Interviewer: What is the target, and where does the binder sit?

Designer: It is a cupin domain-containing protein from the nematode Ditylenchus destructor, possibly just one domain of it. The binder, a nanobody, sits on a patch of loops and a few strand residues. All structures and binding effects here are predictions, and none has been measured.

Interviewer: The target sequence is: MTIRGTGEEAYDNFAMSVQYNPFDSVTTAFSMPIMNVPGKNITSLLVDYPPGEKAPAHRHGSAFVICYVLSGELRSQMEGEPARIYKKGEHFIEAPGAHHLIAENASQDQNCKVLAVIIHDTSEENVVEYD

The starting nanobody is: QVQLQESGGGLVQAGGSLKLSCTASGLTSNINAMGWFRQIARKKREFVASIRLYSGITNYLDSVKGRFIISRDDAKNTLYLQMNSLKPEDTAVYYCAANAFFGGFSRADKINYWGQGTQVTVSS

The predicted pose of the binder on its target:
């Protein structure tokens, strides 16, 4: 009996199913139950910020979010904290209940791409709440 | 409440041009893309063109690239679709659409807001 096929196949299928869609600001990269944390899912979004792009102010409900800058620079501000520029390879978090006031590409000529990793209740369908 | 009103449809000869307009009211800050879909009889609505409102990035269905031009006038909250070199296969009901940042604009089932549609008929 080989165990490799089951685990490797699931991982490979996940990786191969990632579809970047250049028409949309946001594309789901993956979404799955967290196998060793019952009741929680992990959902990741690829977020595209070409020059001048910005997201509206929002919250992610009770979810915990890690934002990782894949390319370019993102200007971001959580309520109660100063705005900062995050560069490629840097991250920030959005604590449960946090209010993400600013998320924008302030560059006039460079693209920005962000990976948002969201840990949320399995029952939570909408992981974004607008103001 | 977001409301979209199309105009400019009608009958035109093949090779002709039409300019569609979509007047938007009640746009909220979470709306960051607008565009056009079309419905050919007995088929699903298909993506035609989009524009991201803050960055200005445009996208087009391959079959309309070079013939259709999406644009907007922010002062009038109006989206346009200039349709040139029209073919009989462009005959459809054209719908204005608007979407939030975290929505999917490339797929009709992810669109937040629709207009009522305007008929474009291209005769040979």
């Amino acid at each position: 009996m080989t165990i490799r096929g089951t685990g490797e196949e699931a991982y490979d299928n996940f990786a191969m199913s990632v579809q970047y869609n250049p028409f949309d600001s946001v594309t789901t990269a993956f979404s799955m139950p967290i196998m060793n944390v019952p009741g929680k899912n992990i959902t990741s979004l690829l977020v595209d910020y070409p020059p001048g792009e910005k997201a509206p102010a929002h919250r992610h409900g009770s979810a915990f979010v890690i934002c990782y800058v894949l390319s370019g620079e993102l200007r971001s501000q959580m309520e109660g904290e100063p705005a900062r520029i995050y560069k490629k390879g840097e991250h920030f978090i959005e604590a449960p209940g946090a209010h993400h006031l600013i998320a924008e590409n302030a560059s006039q000529d460079q693209n920005c791409k962000v990976l948002a990793v969201i840990i949320h209740d399995t029952s939570e369908e909408n992981v974004v709440e607008y103001d | 409440q977001v409301q979209l009103q199309e105009s400019g449809g009608g009958l035109v000869q093949a090779g002709g041009s039409l300019k569609l307009s979509c007047t938007a009211s009640g746009l909220t800050s979470n709306i960051n893309a607008m565009g056009w879909f079309r419905q050919i009889a007995r088929k699903k609505r298909e993506f035609v063109a989009s524009i991201r409102l803050y960055s200005g990035i445009t996208n087009y269905l391959d079959s309309v690239k070079g013939r259709f031009i999406i644009s907007r006038d922010d002062a009038k909250n109006t989206l346009y679709l200039q349709m040139n070199s029209l073919k009989p296969e462009d005959t459809a009901v054209y719908y204005c659409a608007a979407n939030a940042f975290f929505g999917g604009f490339s797929r009709a089932d992810k669109i937040n807001y629709w207009g009522q549609g305007t008929q474009v008929t291209v005769s040979s």

Numbering each chain sequentially, without an antibody scheme, what touches what?

Designer: In the binder's CDR3 loop, F101 lies among target residues including V47, Y49 and P56, F102 meets the target's H58 and Y130, and S106 hydrogen-bonds to its N21 and D24. In CDR2, R52 forms a salt bridge with target D48.

Interviewer: What do S55E, G104R and F105N do in the first round?

Designer: They give a large predicted loss, with no reliable placement of the binder. S55 originally hydrogen-bonds to target E53, so a glutamate there may be repelled, though the other changes could also contribute.

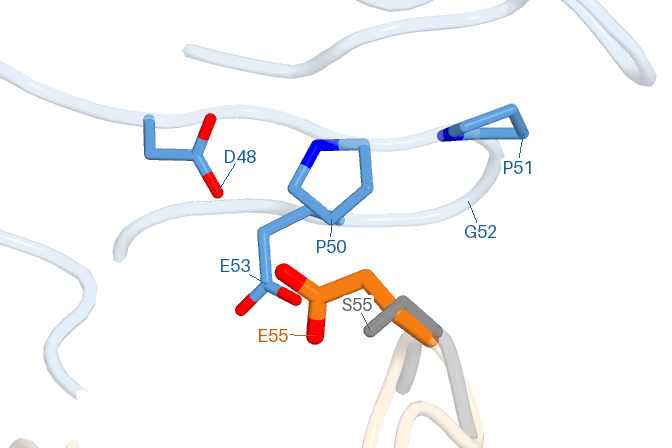
S55E overlaid on the earlier pose, with the old side chain gray, the new one orange and target residues, including P50 and E53, blue. Dashes in these pictures mark polar contacts in a single prediction; a bond that most other predictions lack is treated as absent in the text.

Interviewer: And S55G with T58I?

Designer: Again a large predicted loss, and the pose is uncertain. Glycine removes the hydroxyl that bonds to target E53. T58 has no stable contact to lose, which tentatively points to S55G.

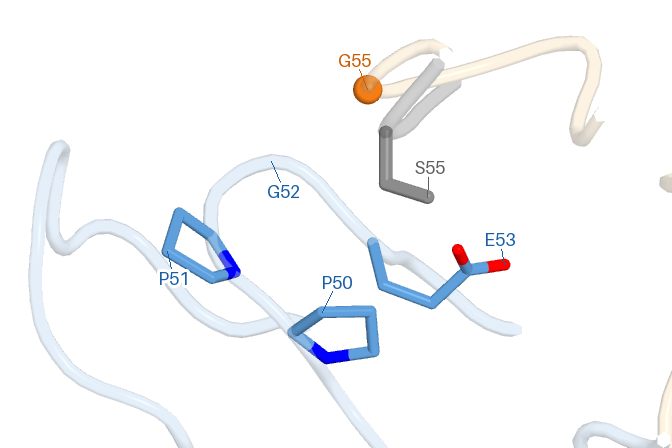
S55G overlaid on the earlier pose near target P50 and E53.

Interviewer: What about N30I and R52S?

Designer: The predicted loss is large, and no dependable pose emerges. Serine lacks the reach and charge that let R52 pair with target D48. Replacing N30 may also disturb its contact with target P56 and Y130.

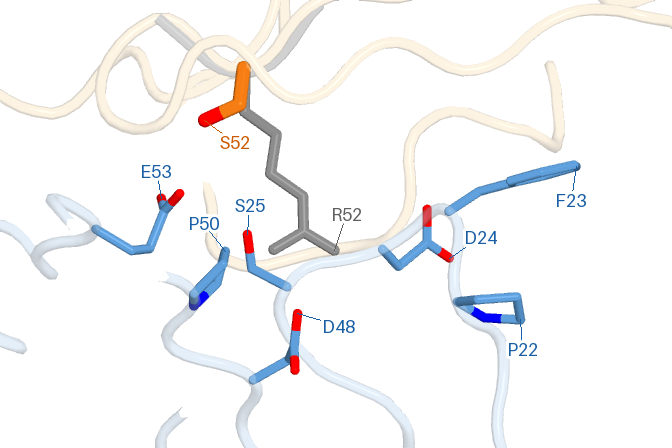
R52S overlaid on the earlier pose near target P22, D24 and D48.

Interviewer: How do F102Y and S106N fare?

Designer: They bring a large predicted loss, leaving the new contacts unknown. Tyrosine adds a hydroxyl to a ring lying against target V26 and V128, while asparagine may not reproduce serine's bonds to target N21 and D24.

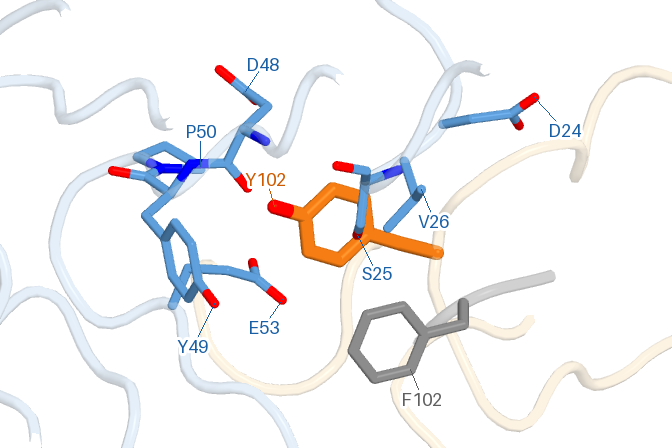
F102Y overlaid on the earlier pose, with target S25, V26 and Y49.

Interviewer: What happens with A100L and S106T?

Designer: A predicted loss, so the start remains the running best. Leucine still rests on target Y130. Threonine keeps the bond to target N21 and its backbone bond to D24, but loses the side-chain bond to D24 and contact with F23. Binder F47 also leaves that phenylalanine.

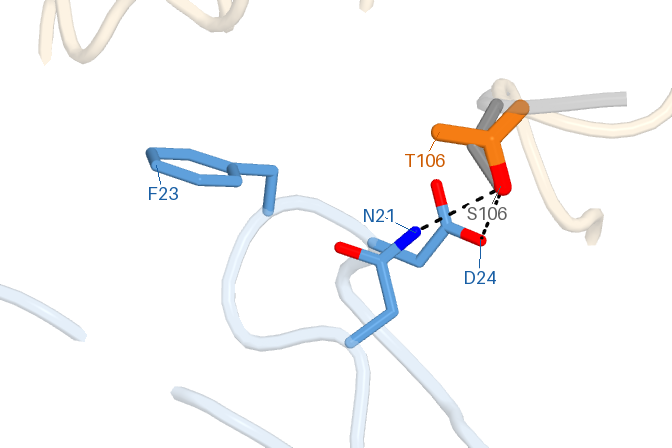
S106T beside target N21, F23 and D24.

Interviewer: And Y54G with F101R?

Designer: That pair yields a large predicted loss and no trustworthy pose. Arginine puts a charge where F101 fits a largely nonpolar patch, which is probably costly. Glycine also removes the ring lying against target K54.

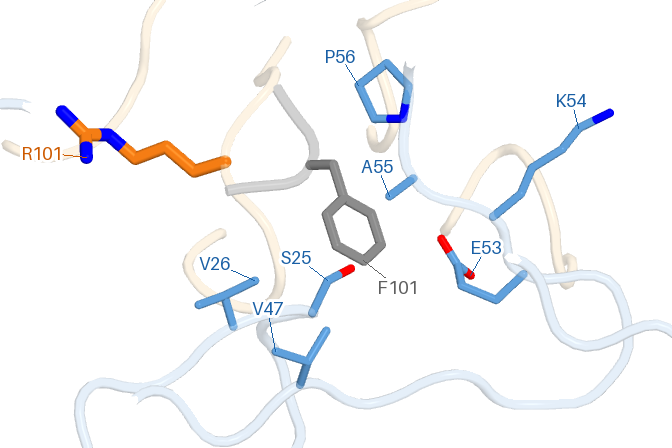
F101R overlaid on the earlier pose near target V26, V47 and P56.

Interviewer: What comes of Y54W, N59W and S106F?

Designer: A large predicted loss, with the placement unresolved. All three side chains grow, possibly crowding target K54 and F23, and phenylalanine cannot supply serine's side-chain hydrogen bonds.

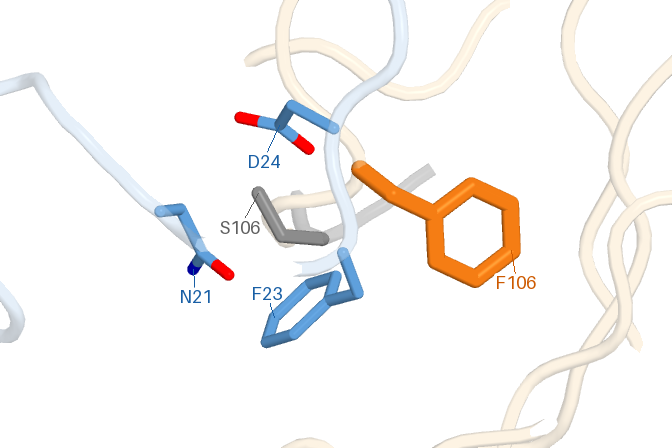
S106F beside target N21, F23 and D24.

Interviewer: How about N32G, R52Q and F105W?

Designer: This round also shows a large predicted loss, without a convincing pose. Neutral glutamine cannot form the salt bridge to target D48, and glycine removes the group bonding to target E53. F105 bonds through its backbone, so tryptophan's effect is unclear.

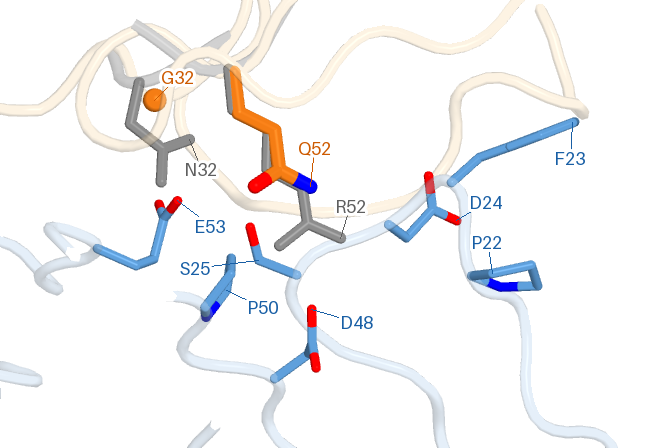
R52Q and N32G overlaid on the earlier pose near target D48 and E53.

Interviewer: And R52M, Y54L and S106N?

Designer: Predicted binding suffers a large loss, and the binder has no settled position. Methionine is long but lacks arginine's charge and its hydrogen bonds to the target backbone at P22 and D24. Length alone may be insufficient, though the accompanying changes cloud that reading.

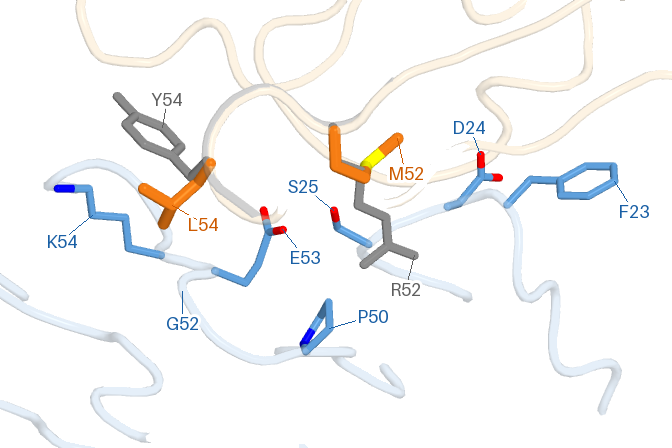
R52M and Y54L overlaid on the earlier pose near target D24, P50 and K54.

Interviewer: What do N59G, A100G and S106T give?

Designer: A predicted gain, and all three enter the running best. The glycines only graze target F23 and Y130, but binder F101 gains a backbone hydrogen bond to Y130. Threonine now keeps serine's contacts with target F23 and D24, while dropping the bond to N21. Since S106T also accompanies A100L in a loss, its surroundings seem to matter: glycine may let the loop settle differently.

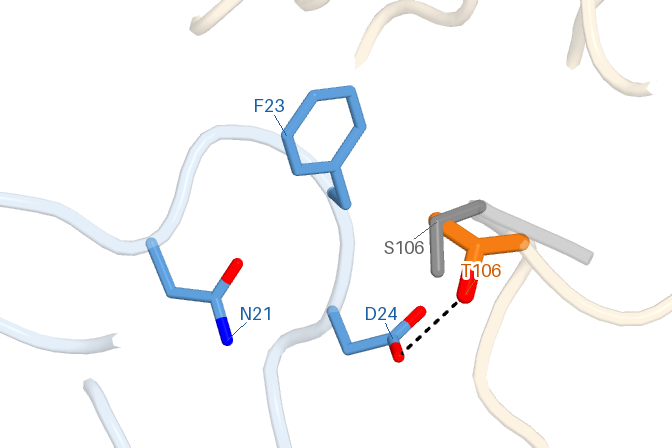
S106T with target N21, F23 and D24.

Interviewer: From there, what about G104D, F105E and T106P?

Designer: The result is a large predicted loss. The pose moves, and binder positions 105 and 106 lose their bonds to target D24. Proline has neither a backbone NH nor a hydroxyl, and the new acids may repel that aspartate.

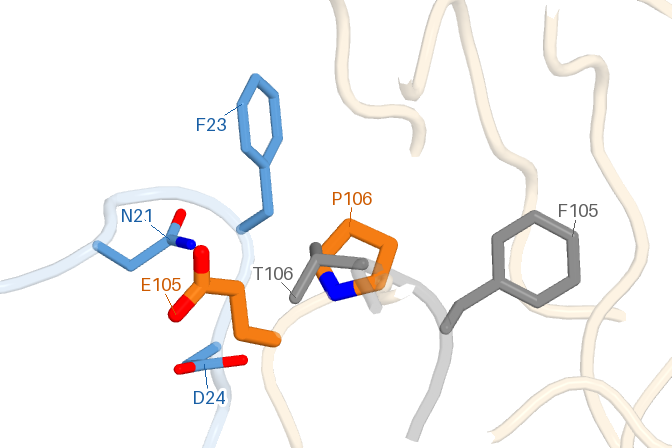
T106P and F105E near target F23 and D24, with the old binder overlaid on the new pose.

Interviewer: And R52N with F102G?

Designer: They produce a large predicted loss and no credible pose. In the running best, R52 pairs with target D48 and E53, while F102 covers target H58, V128 and Y130. Removing both charge and ring plausibly weakens separate anchors.

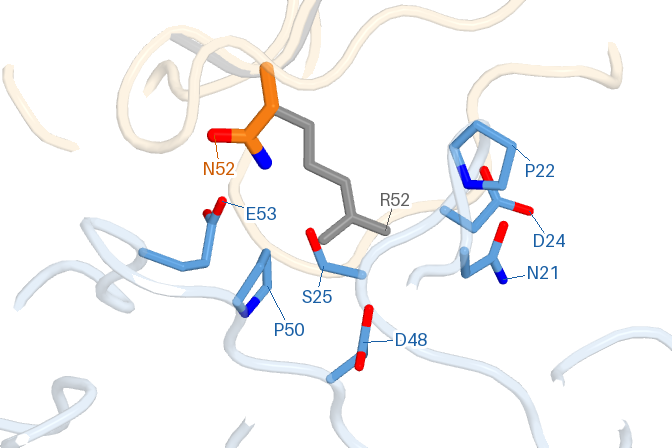
R52N overlaid on the earlier pose near target D24, D48 and E53.

Interviewer: How do S50G and T58I fare?

Designer: They make a predicted gain and are carried forward. Both new residues only brush target F23. Binder R52, however, gains contact with target F23 and E53, and trades its bond to the backbone of D24 for one to F23. Glycine may make room for this, but neither change is tested alone.

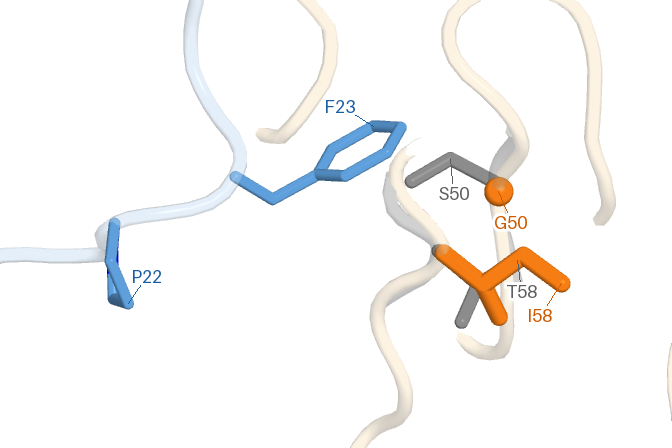
S50G and T58I near target P22 and F23.

Interviewer: What follows from G59A, F102Y and F105M?

Designer: A large predicted loss against the new running best. Alanine meets target F23, methionine preserves the old contacts, and tyrosine hydrogen-bonds to target H58 while exchanging A55 and H60 for V26 and L45. Binder F101 loses its backbone bond to target S25, but the contacts hardly explain so large a drop.

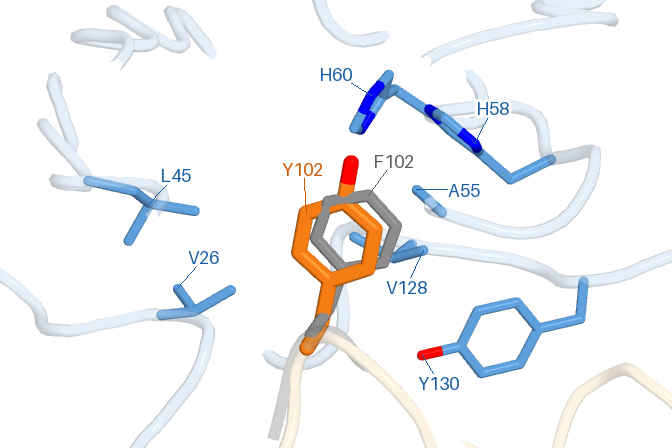
F102Y among target V26, L45, H58 and Y130.

Interviewer: And F101Y, F105Y and T106V?

Designer: Together they cause a large predicted loss. The binder shifts: Y101 bonds to the backbone of target D48, while binder residues 105 and 106 abandon target F23 and D24 for other surfaces. Valine's lack of a hydroxyl may contribute, as may the hydroxyls added to the rings.

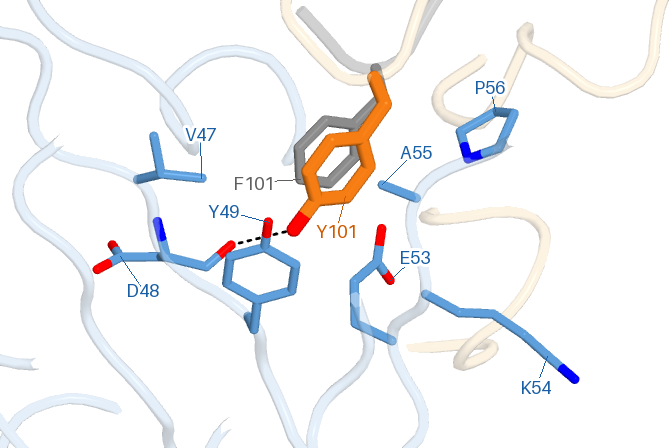
F101Y among target V47, D48, Y49 and P56.

Interviewer: What about Y54A and F101V?

Designer: Here too the predicted loss is large. Alanine retains little contact, and valine touches only target Y130. Binder F102 moves into the vacated patch at target V47, Y49 and P56, leaving H58, which suggests that this patch favors an aromatic ring.

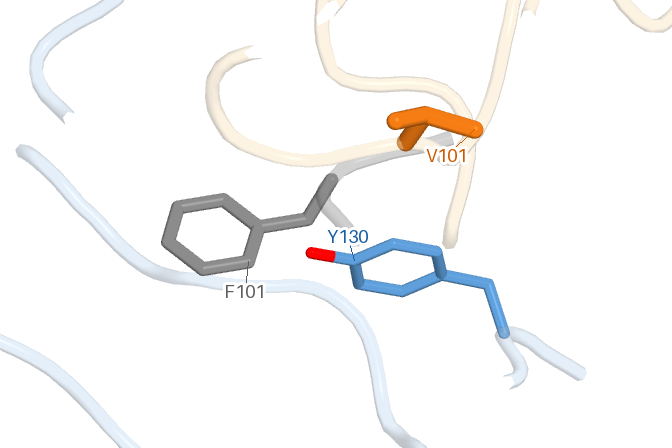
F101V near target Y130, with the old binder overlaid on the new pose.

Interviewer: How do R52V, I58V and F102Y turn out?

Designer: As a large predicted loss, with no reliable pose. Valine at 52 cannot replace the salt bridges to target D48 and E53. I58 has little contact to lose, but F102Y may share responsibility.

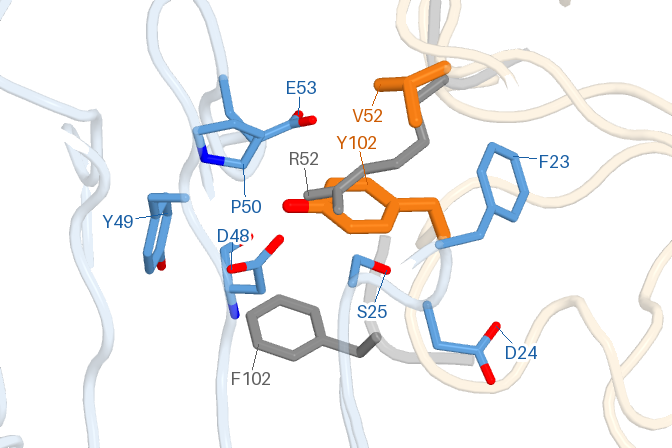
R52V and F102Y overlaid on the earlier pose, with target F23, D48 and E53.

Interviewer: Which design is best overall?

Designer: The one carrying S50G, T58I, N59G, A100G and S106T. It shows a large predicted gain over the start, and its interface is modelled with confidence. Its sequence is: QVQLQESGGGLVQAGGSLKLSCTASGLTSNINAMGWFRQIARKKREFVAGIRLYSGIIGYLDSVKGRFIISRDDAKNTLYLQMNSLKPEDTAVYYCAANGFFGGFTRADKINYWGQGTQVTVSS

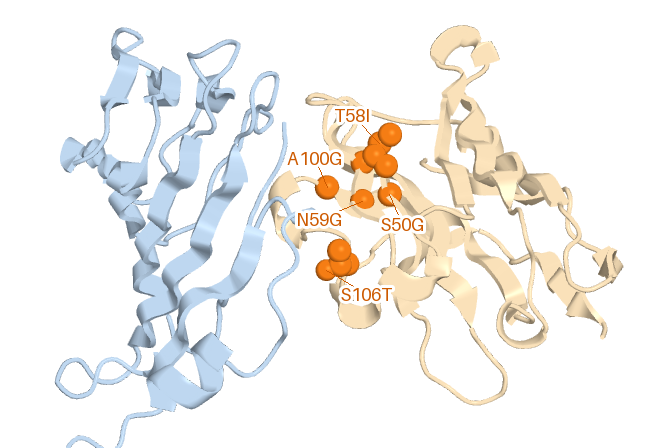
The final complex, with the target pale blue, the binder pale orange and side chains that differ from the start as orange spheres.

Interviewer: So what does this target want from a binder?

Designer: The predictions favor arginine at binder position 52, facing the target's acidic D48 and E53. They favor phenylalanine at 101, against target V47, Y49 and P56, and at 102, against target H58, V128 and Y130. Every round replacing one of these loses, even when tyrosine replaces phenylalanine, although changes always come in groups, so individual roles remain inferences.

At binder position 106 they favor a small hydroxyl side chain, with the backbone at 105 and 106 free to bond to target D24. Binder N32 and S55 add hydrogen bonds to target E53, and binder Y54 rests against target K54.

The predicted gains both introduce glycines beside these anchors, at binder positions 50, 59 and 100, perhaps giving them room to settle. The predictions argue against removing the arginine's charge, shrinking or polarizing the central rings, placing acids near target D24 or E53, and putting bulk or proline at binder position 106.